Editing a 74-residue minibinder against a DUF559 domain-containing protein

The target is a DUF559 domain-containing protein, and the sequence shown may be one domain of it.

Target sequence: MDDLAERLAELTFAGLTQDEVTGRIIDEVAAWGLARGWRVYRRAPSVVRLPPPMDKQHSVLDVALARPAAPPIVVEVDHTDRRRTVDKLLAEAEAGRIAVWIRWGPGRFNEPPAPIHMIGLPVTRGQGRYSRRSGPDRPAPTHSAAPPTAGEAAELPLPEAAESPLPEQGGRRL

Starting binder: DNPLRSARFEFDGQPFTVFVRRDGDEEHAAAQKDATGEIWLYARKMTDGRWVPEDEDANEDLMLAVVRAIEAAR

Folding the sequences together gives this model.
């Protein structure tokens, strides 16, 4: 888990839509599994069925990773806090899988119940799109905005990425 | 046994389909956004005839549209 979290912490992007950010994170999880020599399944069936009346179908996991001689890892990527995702991941853990929830967004992330492992990925929202620079303090330069190094103490550029409201695009449910 | 029934409706200018099935003494519905195939709402009919959403944070306007679509299709 720490290795995946470190890999995700290096992700950067500028001006992506919500769906593009989600796809980028899913791609990175898949690349991580492939680099480990594991089998990677996108949109894998969960042990959880959809609720009635759709209960002849299984719910879908964003990524499943089959590992030799180790429990599979299942991964869900969400922009919003979804109770149905938590329930699905708890059921996956009951079935013997390692359950990972990747939460991304501009705000804080509530901790899920054990044994779900959460990875939080902070982003900023500007002009209806999402951006991420490296590291946890990304809105300002990594050397802090205040003390630029040699010769640069006279320059403090104003940040331009500020945004007031951050509307959540509603309503994807599985 | 019992067939899955459906009705089309519009929500936020987008086409949706609600699927309904009776399963024993319970009746259940799911609302799907046609363009994506994603289910946006699950609901259950109570014994007193009211439809209630399965999730506490369900979109109330979508829930009303779903109920109207179910009622219009009877």
């Amino acid at each position: 888990m720490d290795d995946l979290a470190e890999r995700l912490a290096e992700l950067t992007f500028a001006g992506l839509t919500q769906d593009e950010v989600t796809g980028r994170i899913i791609d990175e999880v898949a690349a991580w599994g492939l680099a480990r020599g594991w089998r990677v399944y996108r949109r894998a069936p969960s042990v959880v069925r959809l609720p009635p009346p759709m209960d002849k179908q299984h719910s879908v996991l964003d990524v499943a990773l089959a590992r030799p001689a180790a429990p599979p890892i299942v991964v869900e990527v969400d922009h919003t806090d979804r109770r149905r995702t938590v329930d699905k991941l708890l059921a996956e853990a009951e079935a013997g899988r390692i359950a990972v929830w990747i939460r991304w967004g501009p705000g804080r992330f509530n901790e899920p119940p054990a044994p779900i492992h959460m990875i939080g990925l902070p982003v900023t929202r500007g002009q209806g799109r999402y951006s991420r620079r490296s590291g946890p303090d990304r809105p300002a330069p990594t050397h802090s905005a205040a003390p630029p190094t040699a010769g640069e103490a006279a320059e403090l550029p104003l940040p331009e990425a500020a945004e007031s409201p951050l509307p959540e695009q509603g309503g994807r449910r599985l | 046994d019992n067939p899955l029934r459906s009705a089309r409706f519009e929500f936020d200018g987008q086409p949706f389909t609600v699927f309904v099935r009776r399963d024993g003494d319970e009746e259940h519905a799911a609302a799907q956004k046609d363009a994506t195939g994603e289910i946006w709402l699950y609901a259950r009919k109570m014994t007193d005839g009211r439809w209630v959403p399965e999730d506490e944070d369900a979109n109330e306007d979508l829930m009303l549209a779903v109920v109207r679509a179910i009622e219009a299709a009877r």

The starting design lays its strands over a target loop, Pro51 to Asp55. Binder Phe19, Arg21, His28, Ala30 and Tyr42, all on strands, pack there, joined by Leu4 from a loop. Arg21 also forms a salt bridge with target Asp55. At one edge, a binder loop carrying Asp55, Glu56 and Asp57 faces target arginines 83, 84 and 173.

Nobody has measured binding here: the structures and the outcomes alike are computed by a prediction model. Each trial edits the reference, meaning the best design so far, and edits are carried forward only when the result is predicted to beat it. Try to answer each question before reading on.

1. Explain whether the Glu56→Ala variant gains or loses predicted affinity for the target compared with the reference. Prediction: neither; affinity is conserved, and the reference stays. Glu56, in the acidic loop, makes a salt bridge with target Arg83, and Ala56 touches nothing steadily. That bridge probably contributes little by itself.

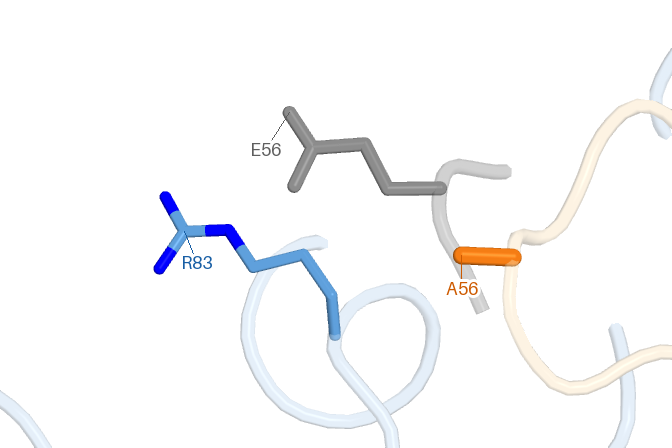
Glu56→Ala beside target Arg83, with the old side chain gray, the new one orange and the target's residues blue. The close-ups each come from a single predicted structure, whose polar contacts are dashed; the text follows the consensus of the predictions, so the two can differ.

2. Up, down, or flat: modelled binding after Glu54→Met? Prediction: flat, so the reference is unchanged. Glu54 sits in a loop and only grazes target Arg84. Met54 adds light touches to Pro51 and Pro52, but no firm packing, which may be why little changes.

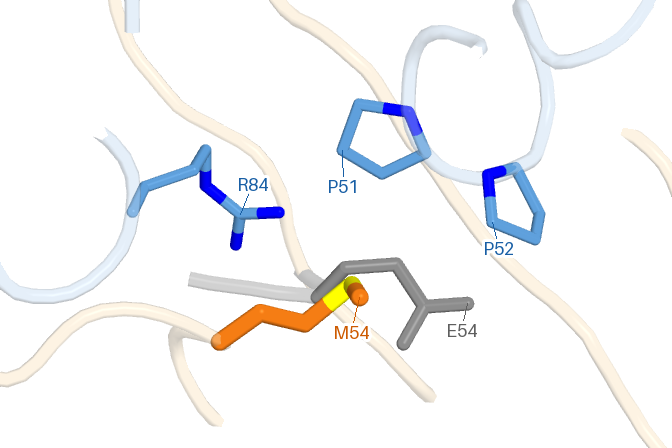
Glu54→Met near target Pro51, Pro52 and Arg84.

3. I'd be much obliged if you could tell me whether Ile39→Arg improves this binder's predicted affinity for the target. Prediction: no, affinity drops, and the edit is not kept. Strand residue Ile39 lightly touches target Met54, Arg173 and Leu174. Arg39 reaches more residues, including Leu50 and Glu168, but none firmly, and the pose shifts. A charged side chain probably suits these largely greasy neighbors poorly.

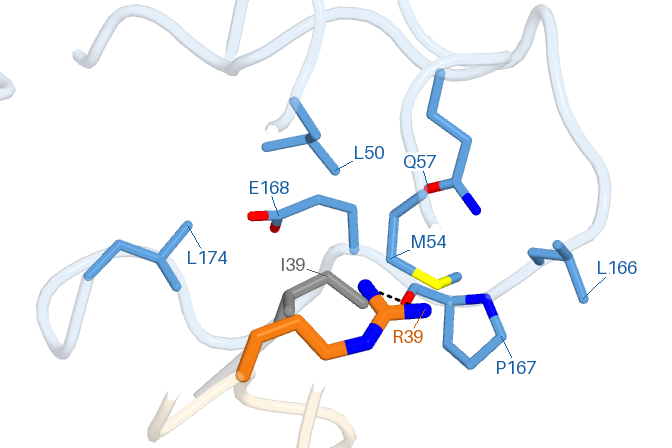
Ile39→Arg among target residues including Leu50, Met54, Glu168 and Leu174.

4. Does Phe19→Tyr/Trp40→Gly/Tyr42→Val/Glu56→Leu do anything to modelled binding at all? Prediction: yes, it weakens it greatly, and the reference stands. Tyr19 still packs on target Met54, but Val42 loses that residue, keeping Pro51 and adding Arg84. Gly40 gives up a light touch on Arg173, and Leu56 loses the bridge to Arg83. The binder also settles in a different pose. The smaller, non-aromatic Val42 may contribute, but four edits came together and the blame can't be divided.

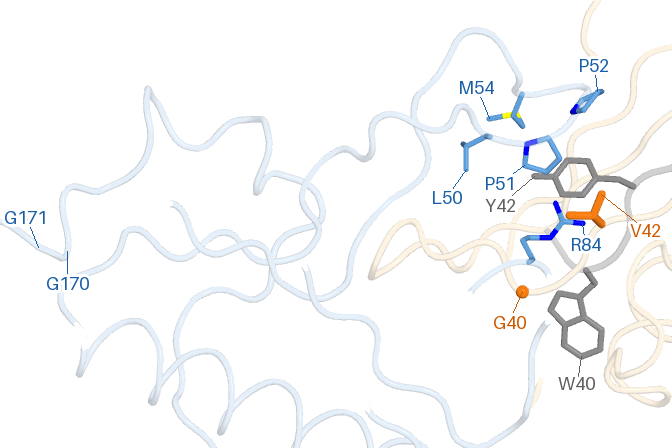
Tyr42→Val and Trp40→Gly near target residues including Pro51, Met54 and Arg84.

5. Does Tyr42→Trp render the binder less effective, as modelled, at binding the target? Prediction: yes, less effective; Tyr42 remains. On its strand, Tyr42 packs on target Pro51 and Met54. Trp42 packs on both and on Leu50, Pro52 and Pro53 too, so the contact list doesn't explain the loss. The pose shifts, and the larger ring system may be what forces it.

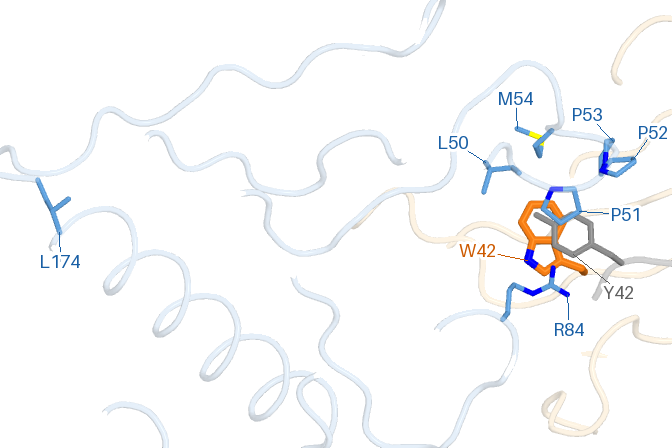
Tyr42→Trp over target residues including Leu50, Pro51, Pro53 and Met54.

6. Could Ala29→Gly/Trp40→Tyr/Glu56→Arg/Asp57→Ser give the binder a tighter predicted hold on the target? Prediction: no, a looser hold, and none of the four is kept. Gly29, on a strand, still brushes target Pro52 and Pro53, while Tyr40 loses its light touch on Arg173. In the loop, the salt bridges of Glu56 with Arg83 and Asp57 with Arg173 vanish, as does the one between unedited binder Asp55 and target Arg84. Ile39 gains packing on Met54. Losing acids opposite arginines is a likely cause, though the edits aren't separated.

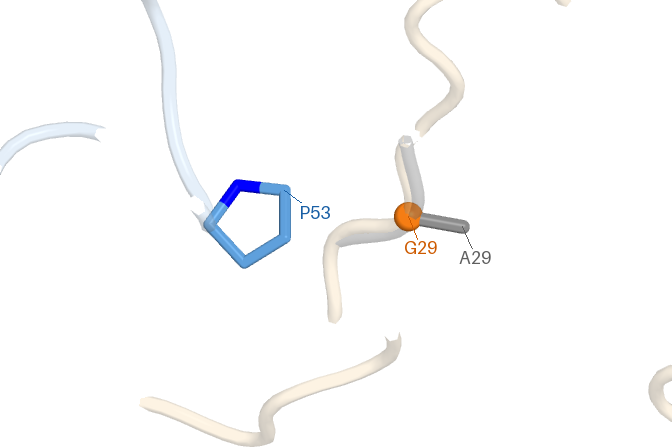
Ala29→Gly near target Pro53, with the old binder laid onto the new pose.

7. Explain whether the Gln32→Arg/Glu38→Asp/Trp40→Gln/Tyr42→Phe variant gains or loses predicted affinity compared with the reference. Prediction: it gains affinity, and all four edits carry forward in the new reference. All sit on strands. Phe42 packs on target Leu50, Pro51, Met54 and Leu174, two more than Tyr42 did. Asp38 forms a salt bridge with Arg43, where Glu38 only touched Arg172. Gln40 lightly meets Leu174, and Arg32 touches nothing steadily. Nearby, binder Asp57 gains a hydrogen bond to target Thr80. The wider greasy packing of Phe42 probably helps, but no single edit can claim the gain.

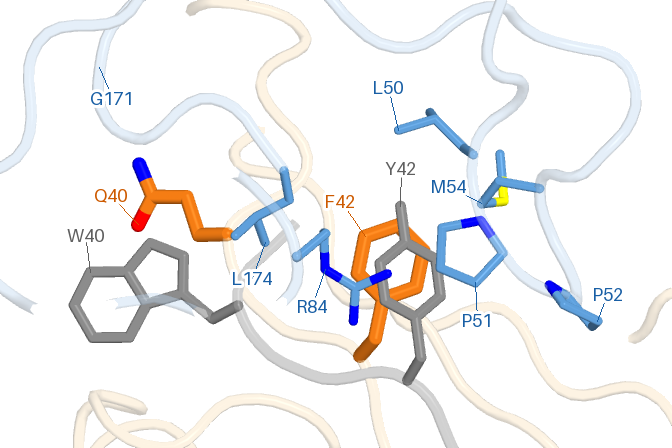
Tyr42→Phe and Trp40→Gln near target residues including Leu50, Pro51, Met54 and Leu174.

8. Up, down, or flat: modelled binding after His28→Trp/Ala29→Phe/Asp57→Gln/Asn59→Asp? Prediction: down, and the reference keeps its residues. Trp28 packs on target Pro52 and Pro53, where His28 has only Pro52, and Phe29 still just brushes both. Asp57, now bridged to Arg82 and hydrogen-bonded to Thr80, becomes a Gln57 that merely grazes Asp81. Asp59, like Asn59, is idle. The pose shifts: binder Asp55 loses target Arg84, while Lys33 gains a salt bridge with target Asp19. Loss of charge at position 57 is one plausible reason among four edits.

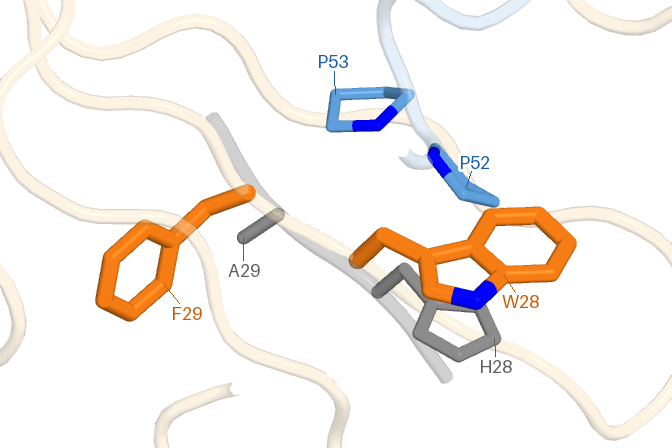
His28→Trp and Ala29→Phe against target Pro52 and Pro53.

9. I'd be much obliged if you could tell me whether Asp57→Ser improves this binder's predicted affinity. Prediction: no, affinity drops, and Asp57 stays. This edit is alone, so the effect is its own. Ser57 loses the salt bridge with target Arg82 and the contacts with Thr80. The pose shifts, and binder Asp55 also lets go of target Arg84. An uncharged serine can't replace the acid's attraction to arginine, which probably matters here.

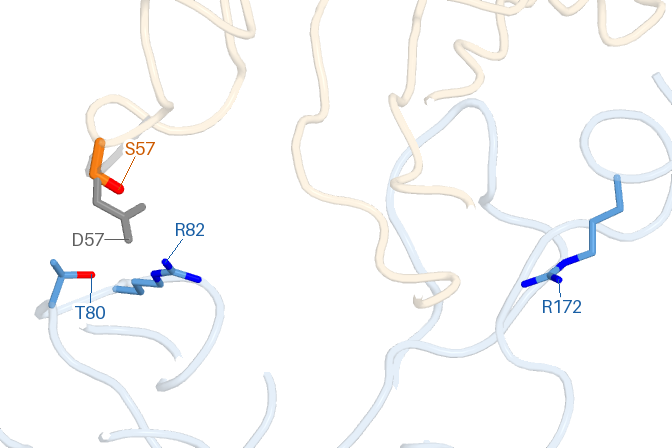
Asp57→Ser near target Thr80, Arg82 and Arg172.

10. Does Leu4→Val/Phe19→Tyr/Asp38→Tyr/Phe42→Leu do anything to modelled binding at all? Prediction: yes, it weakens it, so nothing is carried forward. Val4 loses Leu4's packing on target Pro53; Tyr19 keeps Met54. Tyr38 swaps the salt bridge with Arg43 for a hydrogen bond and packing on the same residue. Leu42 holds Pro51 and Leu174 but drops Leu50 and Met54. Less greasy contact at positions 4 and 42 may explain the loss, though the shares are unknown.

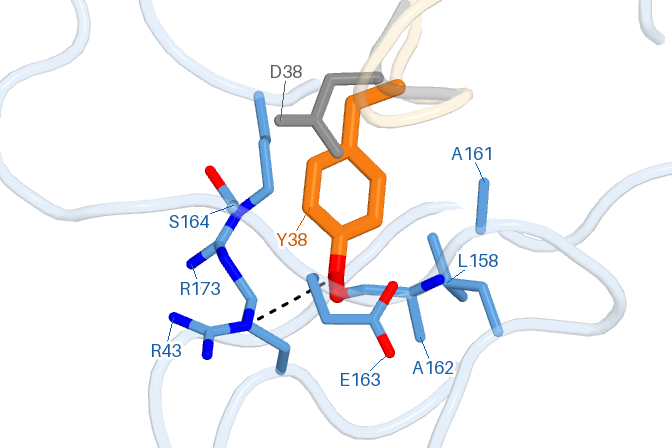
Asp38→Tyr near target residues including Arg43, Leu158 and Arg173, with the old binder laid onto the new pose.

11. Does Ala29→Ser/Asp38→Val/Ile39→Lys/Ala58→Gly render the binder less effective, as modelled, at binding the target? Prediction: yes, much less effective, and the reference holds. The binder adopts a different pose. Ser29, Val38 and Lys39 all lack steady contacts, so the touches on target Pro52 and Pro53, the salt bridge with Arg43 and Ile39's packing on Met54 are gone. Gly58, in the loop, lightly touches Arg43. Putting a charge at greasy position 39 may contribute, but the edits can't be separated.

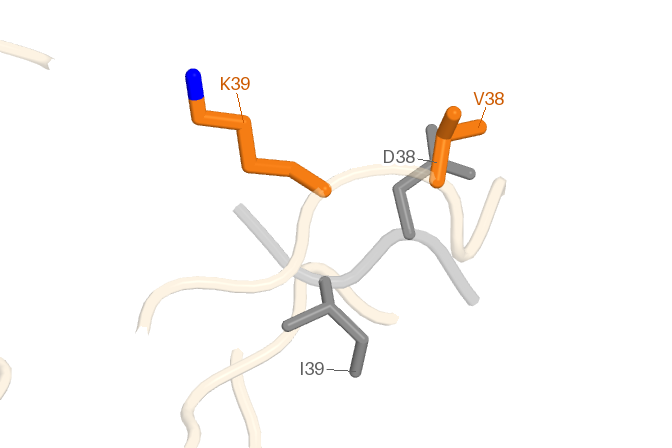
Asp38→Val and Ile39→Lys, with the old binder laid onto the new pose and no target residue close enough to draw.

12. Could Ala30→Leu/Gln40→Tyr/Glu56→Lys/Asp57→Pro give the binder a tighter predicted hold on the target? Prediction: no, a much looser hold, and the reference stays. Leu30 still packs on target Pro53 and Met54, and Tyr40 trades a touch on Leu174 for touches on Gln18 and Arg82. Lys56 grazes Asp81 and Arg83, but Pro57 loses the Arg82 bridge and Thr80. As the pose shifts, Phe42 slips off Leu50 and Met54. New contacts appear, including Leu4 on Met54 and a Lys33 salt bridge with Asp19, without rescuing the score. Removing both acids beside arginines is a likely factor, not an isolated one.

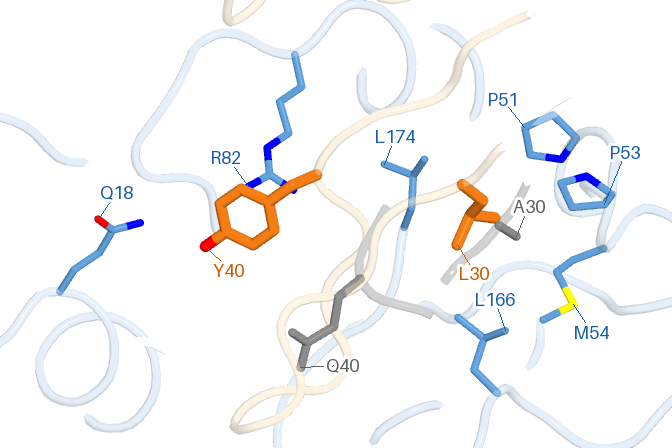
Ala30→Leu and Gln40→Tyr near target residues including Gln18, Pro53, Met54 and Arg82.

13. Explain whether the Arg21→His/Glu54→Tyr/Glu56→Trp/Asp57→Leu variant gains or loses predicted affinity compared with the reference. Prediction: it loses a great deal of affinity, and no edit is kept. The model can't place this variant reliably, so its new contacts can't be read. In the reference, Arg21 bridges target Asp55 and Asp57 bridges Arg82, while Glu54 and Glu56 touch arginines lightly. Leucine at 57 certainly lacks the acid's charge, but which edit does the harm is unknown.

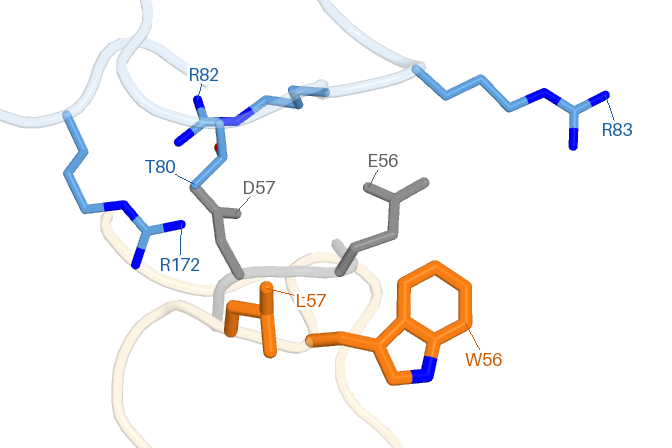
Glu56→Trp and Asp57→Leu near target residues including Thr80, Arg82 and Arg83, with the variant laid onto the earlier design's pose.

14. Up, down, or flat: modelled binding after Glu54→Leu? Prediction: up, and Leu54 joins the new reference. Glu54 only grazes target Arg84, whereas Leu54 packs on Pro51. Binder Asp55 next door also gains packing on target Arg82. Made alone, the edit earns the gain, probably because a greasy side chain suits a proline better than an acid does.

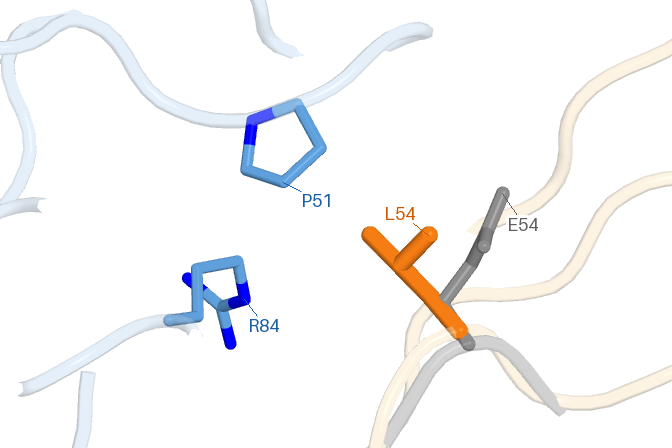
Glu54→Leu near target Pro51 and Arg84.

15. I'd be much obliged if you could tell me whether Ala29→Met improves this binder's predicted affinity. Prediction: no, affinity is steady, and Ala29 stays. Met29 brushes target Pro52 and Pro53 just as Ala29 does, which fits the flat result. Ile39 gains packing on Leu174, with no visible benefit.

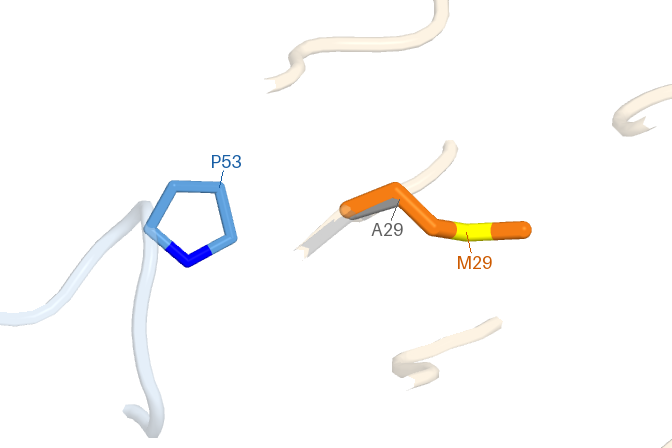
Ala29→Met near target Pro53.

16. Does Arg21→Gln/Thr36→Ile/Phe42→Trp/Leu54→Met do anything to modelled binding at all? Prediction: yes, it weakens it greatly, and the reference stands. Gln21 still packs on target Pro53 but loses the salt bridge with Asp55 and the hydrogen bond to Pro53's backbone. Ile36, in a loop, drops a light touch on Glu168. Trp42 loses Leu174 while gaining Pro52 and Pro53, Met54 still packs on Pro51, and the pose shifts. Losing Arg21's charge is a plausible cause, but four edits share the result.

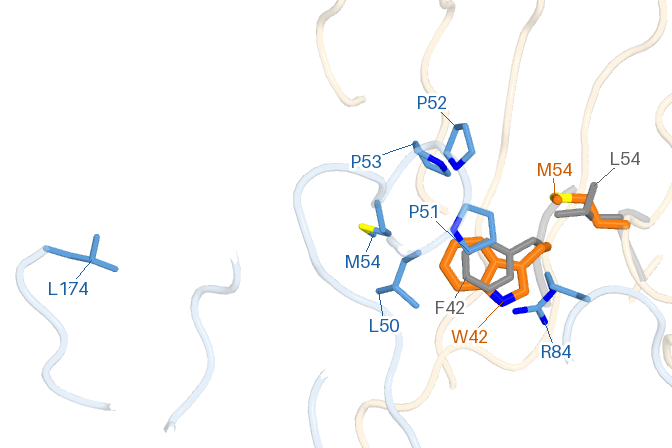
Phe42→Trp and Leu54→Met near target residues including Leu50, Pro51, Met54 and Leu174.

The overall best is the reference set in trial 14, with Gln32→Arg, Glu38→Asp, Trp40→Gln, Tyr42→Phe and Glu54→Leu. It is predicted to bind far better than the starting design.

Final binder: DNPLRSARFEFDGQPFTVFVRRDGDEEHAAARKDATGDIQLFARKMTDGRWVPLDEDANEDLMLAVVRAIEAAR

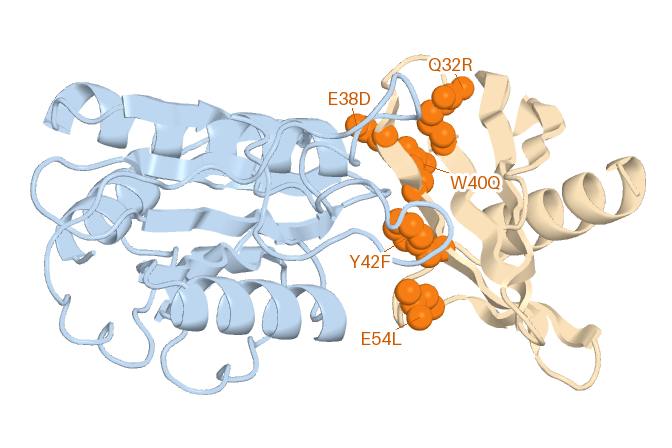
The whole final complex, with the target pale blue, the binder pale orange and the side chains that differ from the start as orange spheres.

What does this target want from a binder? The predictions favor a greasy surface over target Leu50 to Met54 and Leu174, with acids set against the arginines around it.

Position 42 favors phenylalanine. Tryptophan alone is predicted to hurt the starting design, and valine and leucine appear only in losing groups. Position 54 favors leucine, which packs on Pro51; methionine alone is neutral in the starting design. Position 39 should stay greasy: arginine alone weakens predicted binding, and lysine appears in a group that fares far worse. Leu4, Phe19, His28 and Ala30 also line this surface, but their replacements were tried only in groups.

Among the charges, Asp57 has the clearest support, since serine alone costs predicted affinity. Asp38 facing Arg43, and Arg21 facing target Asp55, look worth keeping, though neither was tested alone. Glu56 is more forgiving: alanine there is neutral in the starting design, but positive replacements appear only in losing groups. Position 29 tolerates methionine without reward.

Avoid charge on the greasy patch, avoid removing Asp57, and don't assume that a bigger side chain or a longer contact list means a better predicted binder.